# Fitting a helical minibinder to a ricin B lectin domain

A surface built largely from loops poses a mixed chemical problem: a binder must cover exposed nonpolar side chains while accommodating the polar groups between them. Here the surface belongs to a ricin B lectin domain-containing protein from Actinomycetes, and the binder has 70 residues. All structures are modeled, and every verdict on binding is a prediction drawn from them, not a measurement.

Target sequence: MRSRIIAVVAAAAAATATLAQPAHAAPVVDGVYRFAALQDGKCLVWTKSHASIGSVGLGDCTENASTSANWQVHKRPDGTMEVSTPGSNPRTCLGVNSDHKVRVNDSCFDKYAQWTVSFGSAGPGSVVWADIEHTPADGSDSWGKVVDIPEVTGRVEVRRVPIEPHYWELQQVSQ

Starting binder: DKELDKEIEKLLKFLKKKGLPPAIIKVGRDIAEAVKNKLADLKVIEVYGKIFGPYGEEVIDLLKEILKKR

Predicted structure:
């Protein structure tokens, strides 16, 4: 547990460390993150009350009784990442289905839950942004990147690059 | 539209001249294409300027030219 404090400090210095060590900057390291929409500052959240159906949407950038903005990112040996719901029971993972809607899935191992989370910055003092791309390890077609939602759909979606803005402010919570 | 593509190239040349990382130049292209294709508007332009750090106001101005001409 004390090592997680070190990881948070390393993330706070990440802008400096990124400039000093650019080869480590593109994919995120394992950790817990929040993804804030640049437009209004709302975060990608998962809903605690429907674990098996689990909705993903935009909400407060925190954790409360109803929702959480916390996402645990873990890089798998195949190079893709799982993006899971820390503290949920059962554990669920960010996934996408055939209608391009983003949900939490109870399977973290199939291709519909395989992602690449990358980040960048224009330099010190600038926003640290991320994108979240569906990247099936078996080489099947990607359905694109998670976009900040048009409010009228009510659901977070994936879109093929580069039609819609698909960048999020990256906030690291812990390692 | 060739005129819109020229405006996008002006933005990309500006970003390259300032020495921004290739990932940020790609962000600029993606936003400019979204504006060209009527998927992004003035509100989006002003919000996304934040990605470009100290150059945000200049990028917003260049994106506004694309918005004006589309």
């Amino acid at each position: 547990m004390r090592s997680r404090i070190i990881a948070v400090v390393a993330a706070a210095a990440a802008a400096t460390a990124t400039l000093a060590q650019p080869a480590h900057a593109a994919p995120v390291v394992d950790g817990v993150y929040r993804f804030a929409a640049l437009q209004d500052g709302k975060c990608l959240v998962w809903t605690k009350s429907h674990a098996s159906i689990g909705s993903v949407g935009l909400g407060d950038c925190t954790e409360n009784a109803s929702t959480s903005a916390n996402w645990q990112v873990h890089k798998r040996p195949d190079g893709t990442m799982e993006v899971s719901t820390p503290g949920s029971n059962p554990r669920t993972c960010l996934g996408v289905n055939s209608d391009h809607k983003v949900r939490v899935n109870d399977s973290c191992f199939d291709k519909y839950a395989q992602w690449t989370v990358s980040f960048g910055s224009a330099g010190p003092g600038s926003v640290v942004w991320a994108d979240i791309e569906h990247t099936p390890a078996d080489g099947s077609d990607s359905w694109g990147k998670v976009v900040d939602i048009p409010e009228v759909t009510g659901r977070v979606e994936v879109r093929r690059v580069p039609i819609e803005p698909h960048y999020w402010e990256l906030q690291q919570v812990s390692q | 539209d060739k005129e819109l593509d020229k405006e996008i190239e002006k933005l990309l040349k500006f970003l390259k001249k300032k020495g921004l990382p290739p990932a940020i130049i790609k962000v600029g292209r993606d936003i400019a294409e979204a504006v060209k294709n009527k998927l992004a508007d003035l509100k989006v332009i002003e919000v996304y300027g934040k990605i470009f750090g100290p150059y945000g106001e200049e990028v917003i101005d260049l994106l506004k030219e694309i918005l004006k001409k589309r």

Initially, the binder's helix 2 lies against the target's Ser121, Ala122, Trp129 and Tyr167, and helix 3 against Leu38, Gln39, Pro165 and Tyr167. Each mutant is compared with the parent sequence, the best design up to that point. Replacements are always in the binder.

## The helical framework

The first mutant combines P21K and K26V. Binder Pro21 grazes target Ser121, and binder Lys26 sits near the like-charged target Lys145. With these replacements, the binder is predicted to bind far less avidly, and the parent stays. No reliable pose emerges. Removing a repulsion should help, but losing a rigid proline just before helix 2 could outweigh that; the two effects cannot be separated.

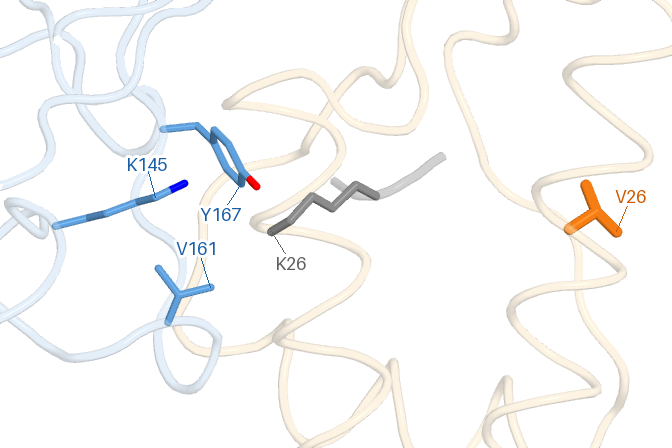
K26V, overlaid on the parent's pose near Lys145, Val161 and Tyr167, with the old side chain gray, the new one orange and target residues blue. In every panel, a dashed line is a polar contact in that particular model; the text follows the consensus of the predictions, so the two can differ.

V47S replaces a helix 3 valine that packs against target Leu38 and Gln39. The predicted effect on binding is favorable, and this mutant becomes the parent. Ser47 keeps only the Gln39 contact, and binder Ile51 leaves target Tyr167. However, binder Tyr48 gains a hydrogen bond to the Tyr167 backbone, while binder Asp30 and Val44 pack against Tyr167 and Gln39, respectively. The smaller side chain may let both helices settle more closely.

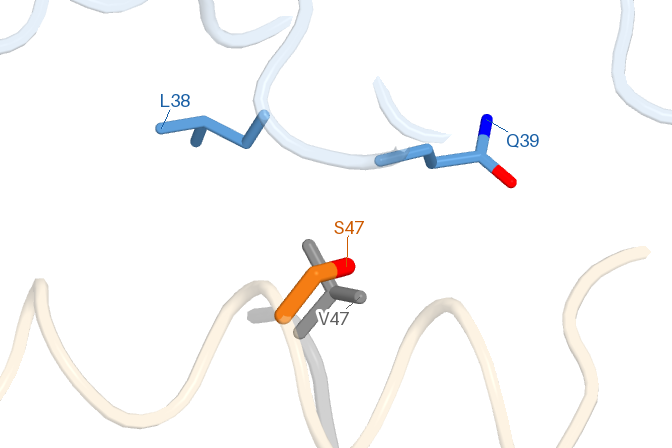
V47S beside target Leu38 and Gln39.

L62F alters a helix 4 leucine with no lasting target contact. With it in place, predicted binding falls, so it is dropped. Phe62 is also off the interface, yet binder Asn37 loses target Ile163. The ring may disturb the binder's own packing.

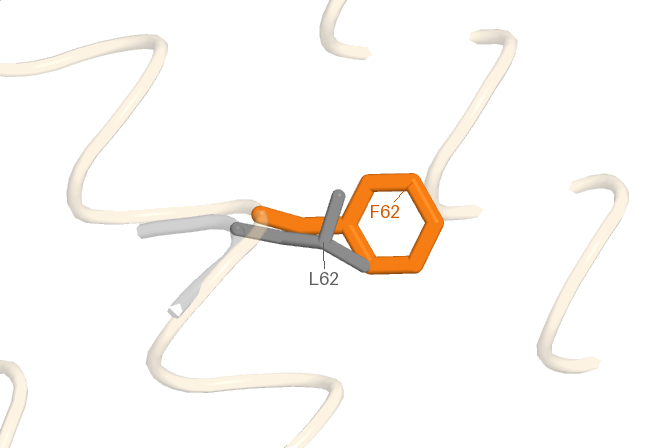
L62F, with no target residue near enough to draw.

## Helix 2 and the loop that follows

A23K replaces binder Ala23, which packs on target His24 and Trp129 and shares a backbone hydrogen bond with the target's own Ala23. The mutant is expected to bind less avidly and is set aside. Lys23 trades those contacts for a hydrogen bond to the backbone of target Phe119. Binder Leu20 gains target Ala122, but binder Asp30 stops packing on target His166 and Tyr167. In this setting, the long side chain seems to unseat helix 2.

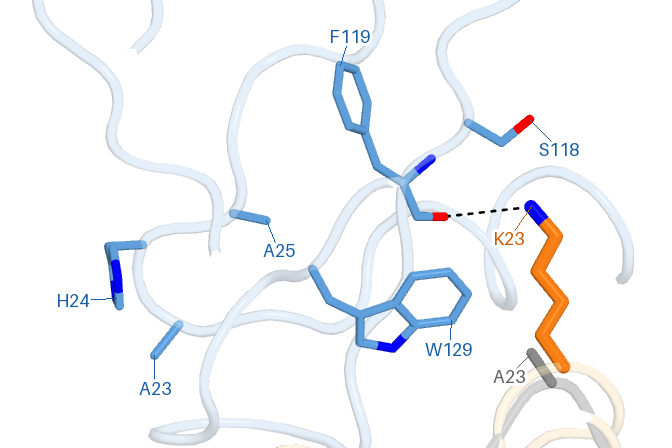
A23K among target Ala23, His24, Phe119 and Trp129.

A34S and A40P change one alanine that skims target Ile163 and another, in a loop, with no steady contact. Their computed effect is unfavorable, and neither is kept. The binder shifts: Ser34 meets target Pro165, and binder Ile31 and Ile51 reach target Tyr167, but binder Ala23 loses its backbone hydrogen bond and its hold on target Trp129. Either replacement could drive this apparently poor exchange.

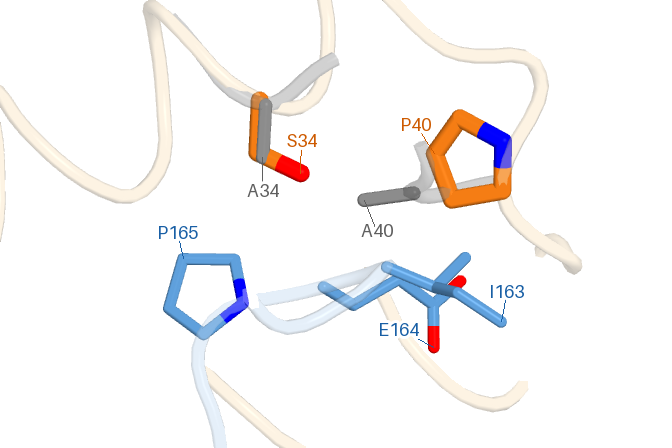
A34S and A40P near target Ile163, Glu164 and Pro165, with the parent overlaid on the new pose.

A23K now returns with I24T, which replaces an isoleucine packed against target Ser121, Ala122 and Trp129. With both in place, predicted binding rises, and the pair is carried forward. Lys23 lies on Trp129, while Thr24 hydrogen-bonds to Trp129 and the Ser121 backbone. Since A23K alone fares worse, the threonine makes the difference, though it is untested without the lysine. It probably suits this loop edge by keeping a branched shape while adding a hydroxyl.

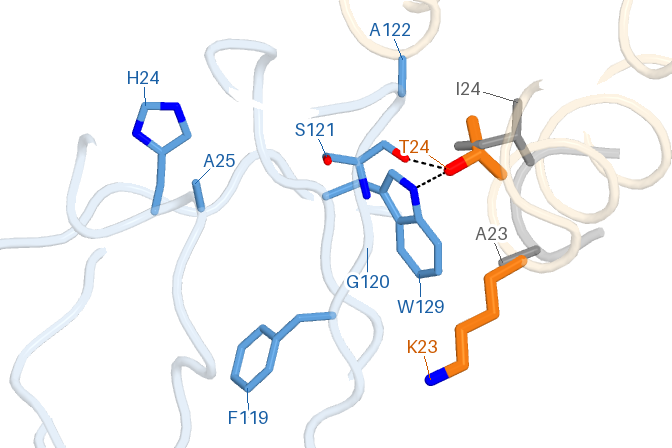
I24T and A23K beside target Phe119, Ser121, Ala122 and Trp129.

## Helix 3 and the Ser121 loop

K50N replaces a lysine that packs on target Val127 and forms a salt bridge with target Glu169. The binder is predicted to bind much less avidly, and Lys50 stays. The mutant has no dependable pose. Asparagine is short and neutral, so it probably supplies neither the charge pairing nor the packing of lysine's hydrocarbon stem.

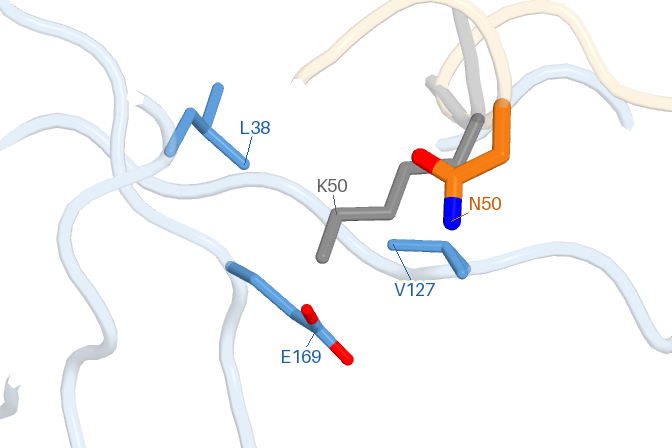
K50N, overlaid on the parent's pose near target Leu38, Val127 and Glu169.

V44I enlarges a side chain resting on target Gln39 and Pro165. The modeled effect is about neutral, leaving the parent unchanged. Ile44 has the same partners, while binder Thr24 loses its packing on target Ser121. The extra carbon appears to be tolerated without adding anything useful.

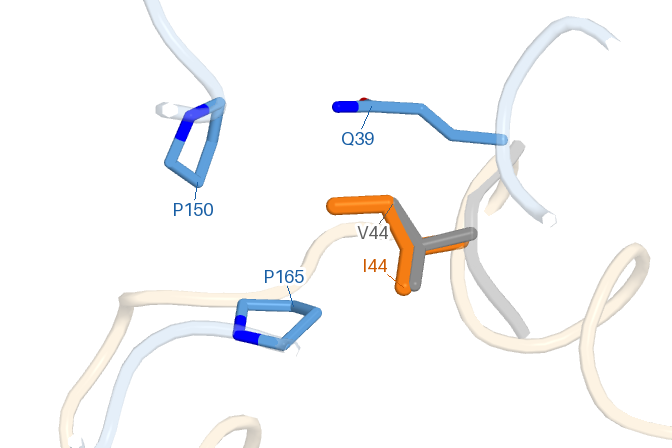
V44I beside target Gln39, Pro150 and Pro165.

I51V shortens an isoleucine that touches target Leu38 and Trp129. With it in place, predicted binding stays roughly level, and it is not adopted. Val51 reaches only Leu38. Binder Ser47 no longer packs on Leu38, and binder Thr24 loses its Ser121 packing and Trp129 hydrogen bond. These contacts seem dispensable, or their loss is offset.

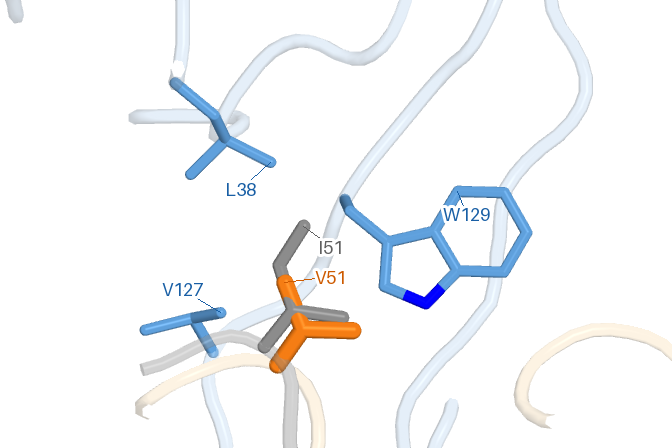
I51V among target Leu38, Val127 and Trp129.

Y48F and G53H come together. Binder Tyr48 packs on target Leu38, Pro165 and Tyr167, whereas Gly53 only brushes target Ala122 and Ser126. The mutant is expected to bind far less avidly and is discarded. The pose moves, and Phe48 retains only Leu38. His53 meets target Gly125 and Ser126, hydrogen-bonding to the latter through its backbone, but binder Thr24 loses its hold on Ser121 and Trp129. The missing tyrosine hydroxyl, the added bulk at 53, or both may be responsible.

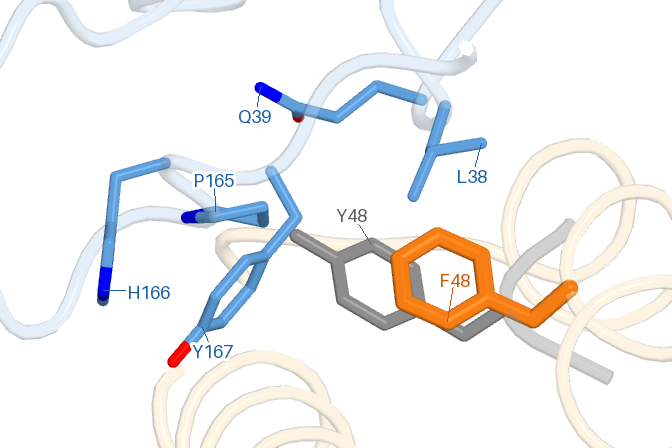
Y48F among target Leu38, Gln39, Pro165 and Tyr167.

Y48F is next paired with T24S, which removes a methyl group from the threonine bonded to target Ser121 and Trp129. The predicted effect is strongly unfavorable, so the parent stands. Ser24 makes only glancing contact, and Phe48 again keeps just Leu38, although binder Lys50 gains a backbone hydrogen bond with target Val127. The repeated pattern suggests that the tyrosine hydroxyl holds its ring toward Pro165 and Tyr167, but Y48F is never tested alone.

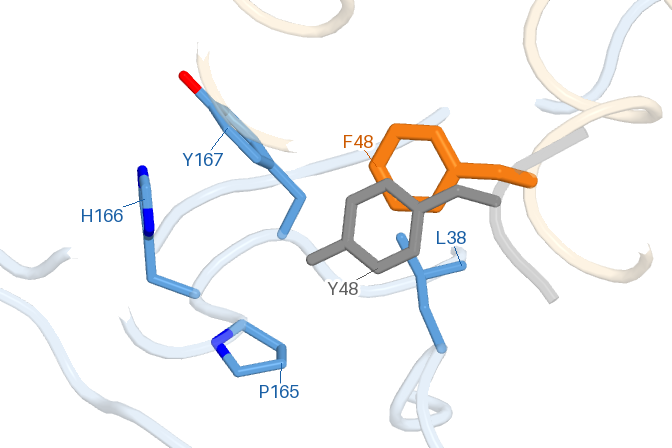
Y48F beside target Leu38, Pro165, His166 and Tyr167.

## The flank near Ile163

G28A and L39K replace a helix 2 glycine with no steady contact and a loop leucine lying on target Ile163 and Glu164. With these in place, predicted binding rises, and both join the parent. Ala28 stays off the target, and Lys39 packs on Ile163. The contacts do not explain the gain. Alanine may steady the helix, or lysine may complement the nearby acidic Glu164, although no salt bridge appears.

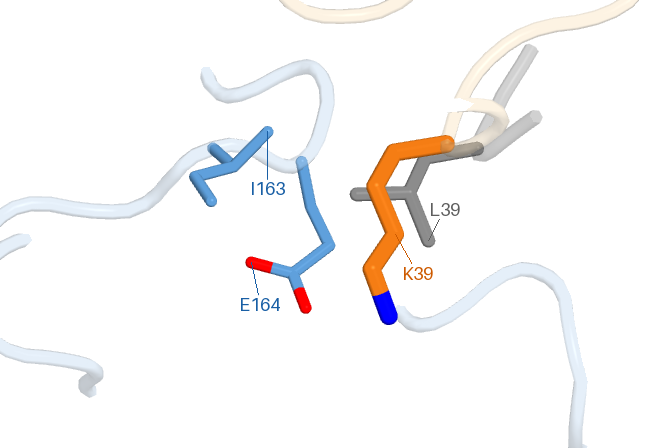
L39K beside target Ile163 and Glu164.

A34W puts a large ring where alanine lightly touches target Ile163 and Pro165. The binder is predicted to bind much less avidly, and Ala34 remains. Trp34 packs on Pro165, but binder Val44 loses that residue, and binder Tyr48 loses both packing and hydrogen bonding with target Tyr167. The ring probably wedges helix 3 away.

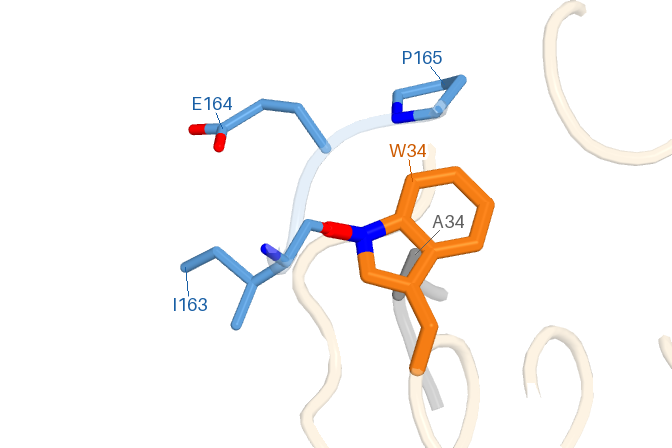
A34W against target Ile163, Glu164 and Pro165.

E33D shortens a helix 2 glutamate that has no regular target partner. Its computed effect is essentially neutral, and it is not retained. Asp33 keeps the charge and likewise stays off the target, which probably explains the tolerance. Binder Ser47 loses a hydrogen bond to the backbone of target Leu38, at little apparent cost.

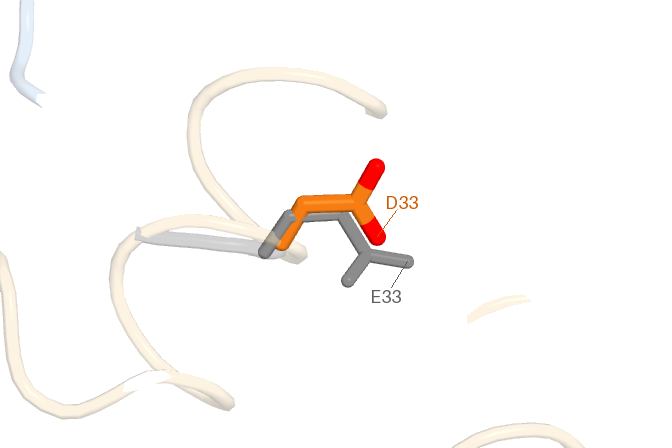
E33D, with no target residue within drawing range.

## The Trp129 and Leu38 patches and their surroundings

T24V and S47K remove hydroxyls from both helices. Binder Thr24 hydrogen-bonds to target Trp129 and the Ser121 backbone, and binder Ser47 to the Leu38 backbone. With the pair in place, predicted binding falls sharply, so both are rejected. Val24, though shaped like threonine, hardly reaches its neighbors, and binder Pro21 leaves target Ala122. Lys47 packs on target Leu38 and Gln39 and bonds to the Gln39 backbone. Lost polar anchoring at 24 or crowding at 47 could account for the decline.

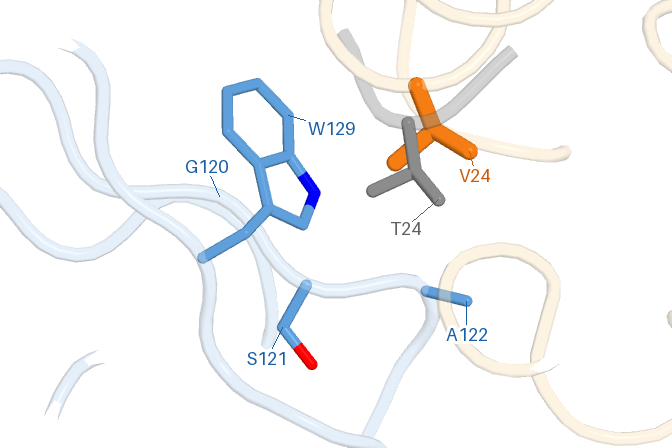
T24V beside target Gly120, Ser121, Ala122 and Trp129.

E33L makes the noncontacting glutamate nonpolar. The binder is expected to bind about as avidly as before, and the parent is kept. Leu33 finds no steady partner either, suggesting that neither charge nor length matters much here.

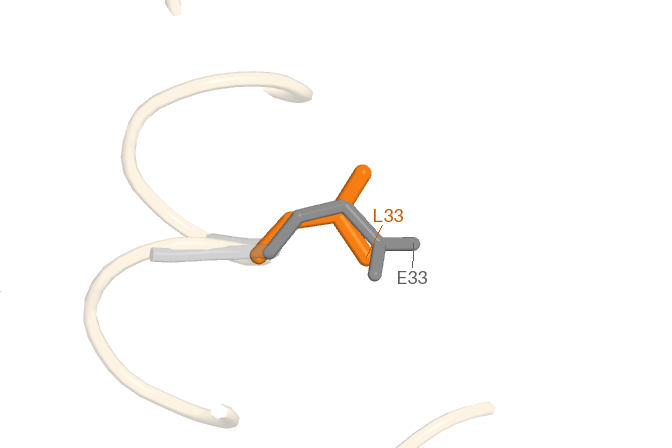
E33L, with no target residue close enough to show.

I51A cuts back the isoleucine lying on target Leu38 and Trp129. The predicted effect is favorable, and the replacement is kept. Ala51 scarcely touches the target. Binder Leu20 loses target Ala122, and binder Thr24 loses its Ser121 packing and Trp129 hydrogen bond. In return, binder Ser47 and Tyr48 pack on target Gln39, and binder Lys50 on Leu38. Alanine may let helix 3 draw closer, whereas valine, still branched, frees too little room.

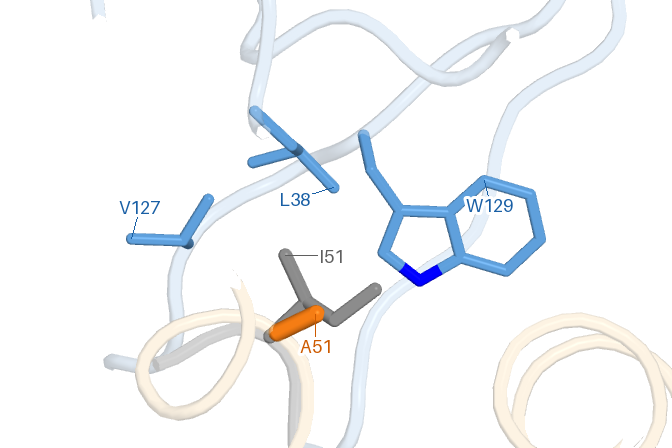
I51A among target Leu38, Val127 and Trp129.

## The assembled interface

The best design carries A23K, I24T, G28A, L39K, S47 in place of Val47, and I51A. It is predicted to bind far better than the starting binder, with a confidently modeled interface.

Final binder: DKELDKEIEKLLKFLKKKGLPPKTIKVARDIAEAVKNKKADLKVIESYGKAFGPYGEEVIDLLKEILKKR

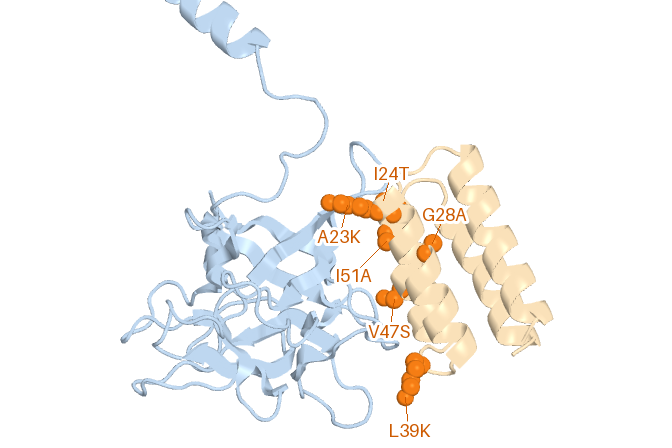
The final complex, with the target pale blue, the binder pale orange and side chains that differ from the start as orange spheres.

On helix 2, the predictions favor threonine at binder position 24, hydrogen-bonded to the backbone of target Ser121 and paired with Lys23 lying on target Trp129. Binder Val27 covers Trp129 and Tyr167, Asp30 hydrogen-bonds to Tyr167, and Ile31 rests on Pro165, though these three are never varied. Alanine suits position 34, and Ala28 with Lys39 is favored as a pair.

On helix 3, the predictions favor a long, positive side chain at 50 for target Val127 and Glu169, and tyrosine at 48 spanning target Leu38, Gln39, Pro165 and Tyr167. Small residues nearby, serine at 47 and alanine at 51, appear to let these larger ones seat. Position 44 accepts valine or isoleucine, and position 33 is permissive.

The predictions argue against asparagine at 50, large rings at 34 or 62, and lysine at 23 beside Ile24. They also caution against losing Thr24 or Tyr48, or changing Pro21 and Lys26 together, although that evidence comes from paired replacements. Overall, the models favor hydroxyls placed against the target's loop backbone, a partner for Glu169, and little bulk where the helices must lie close.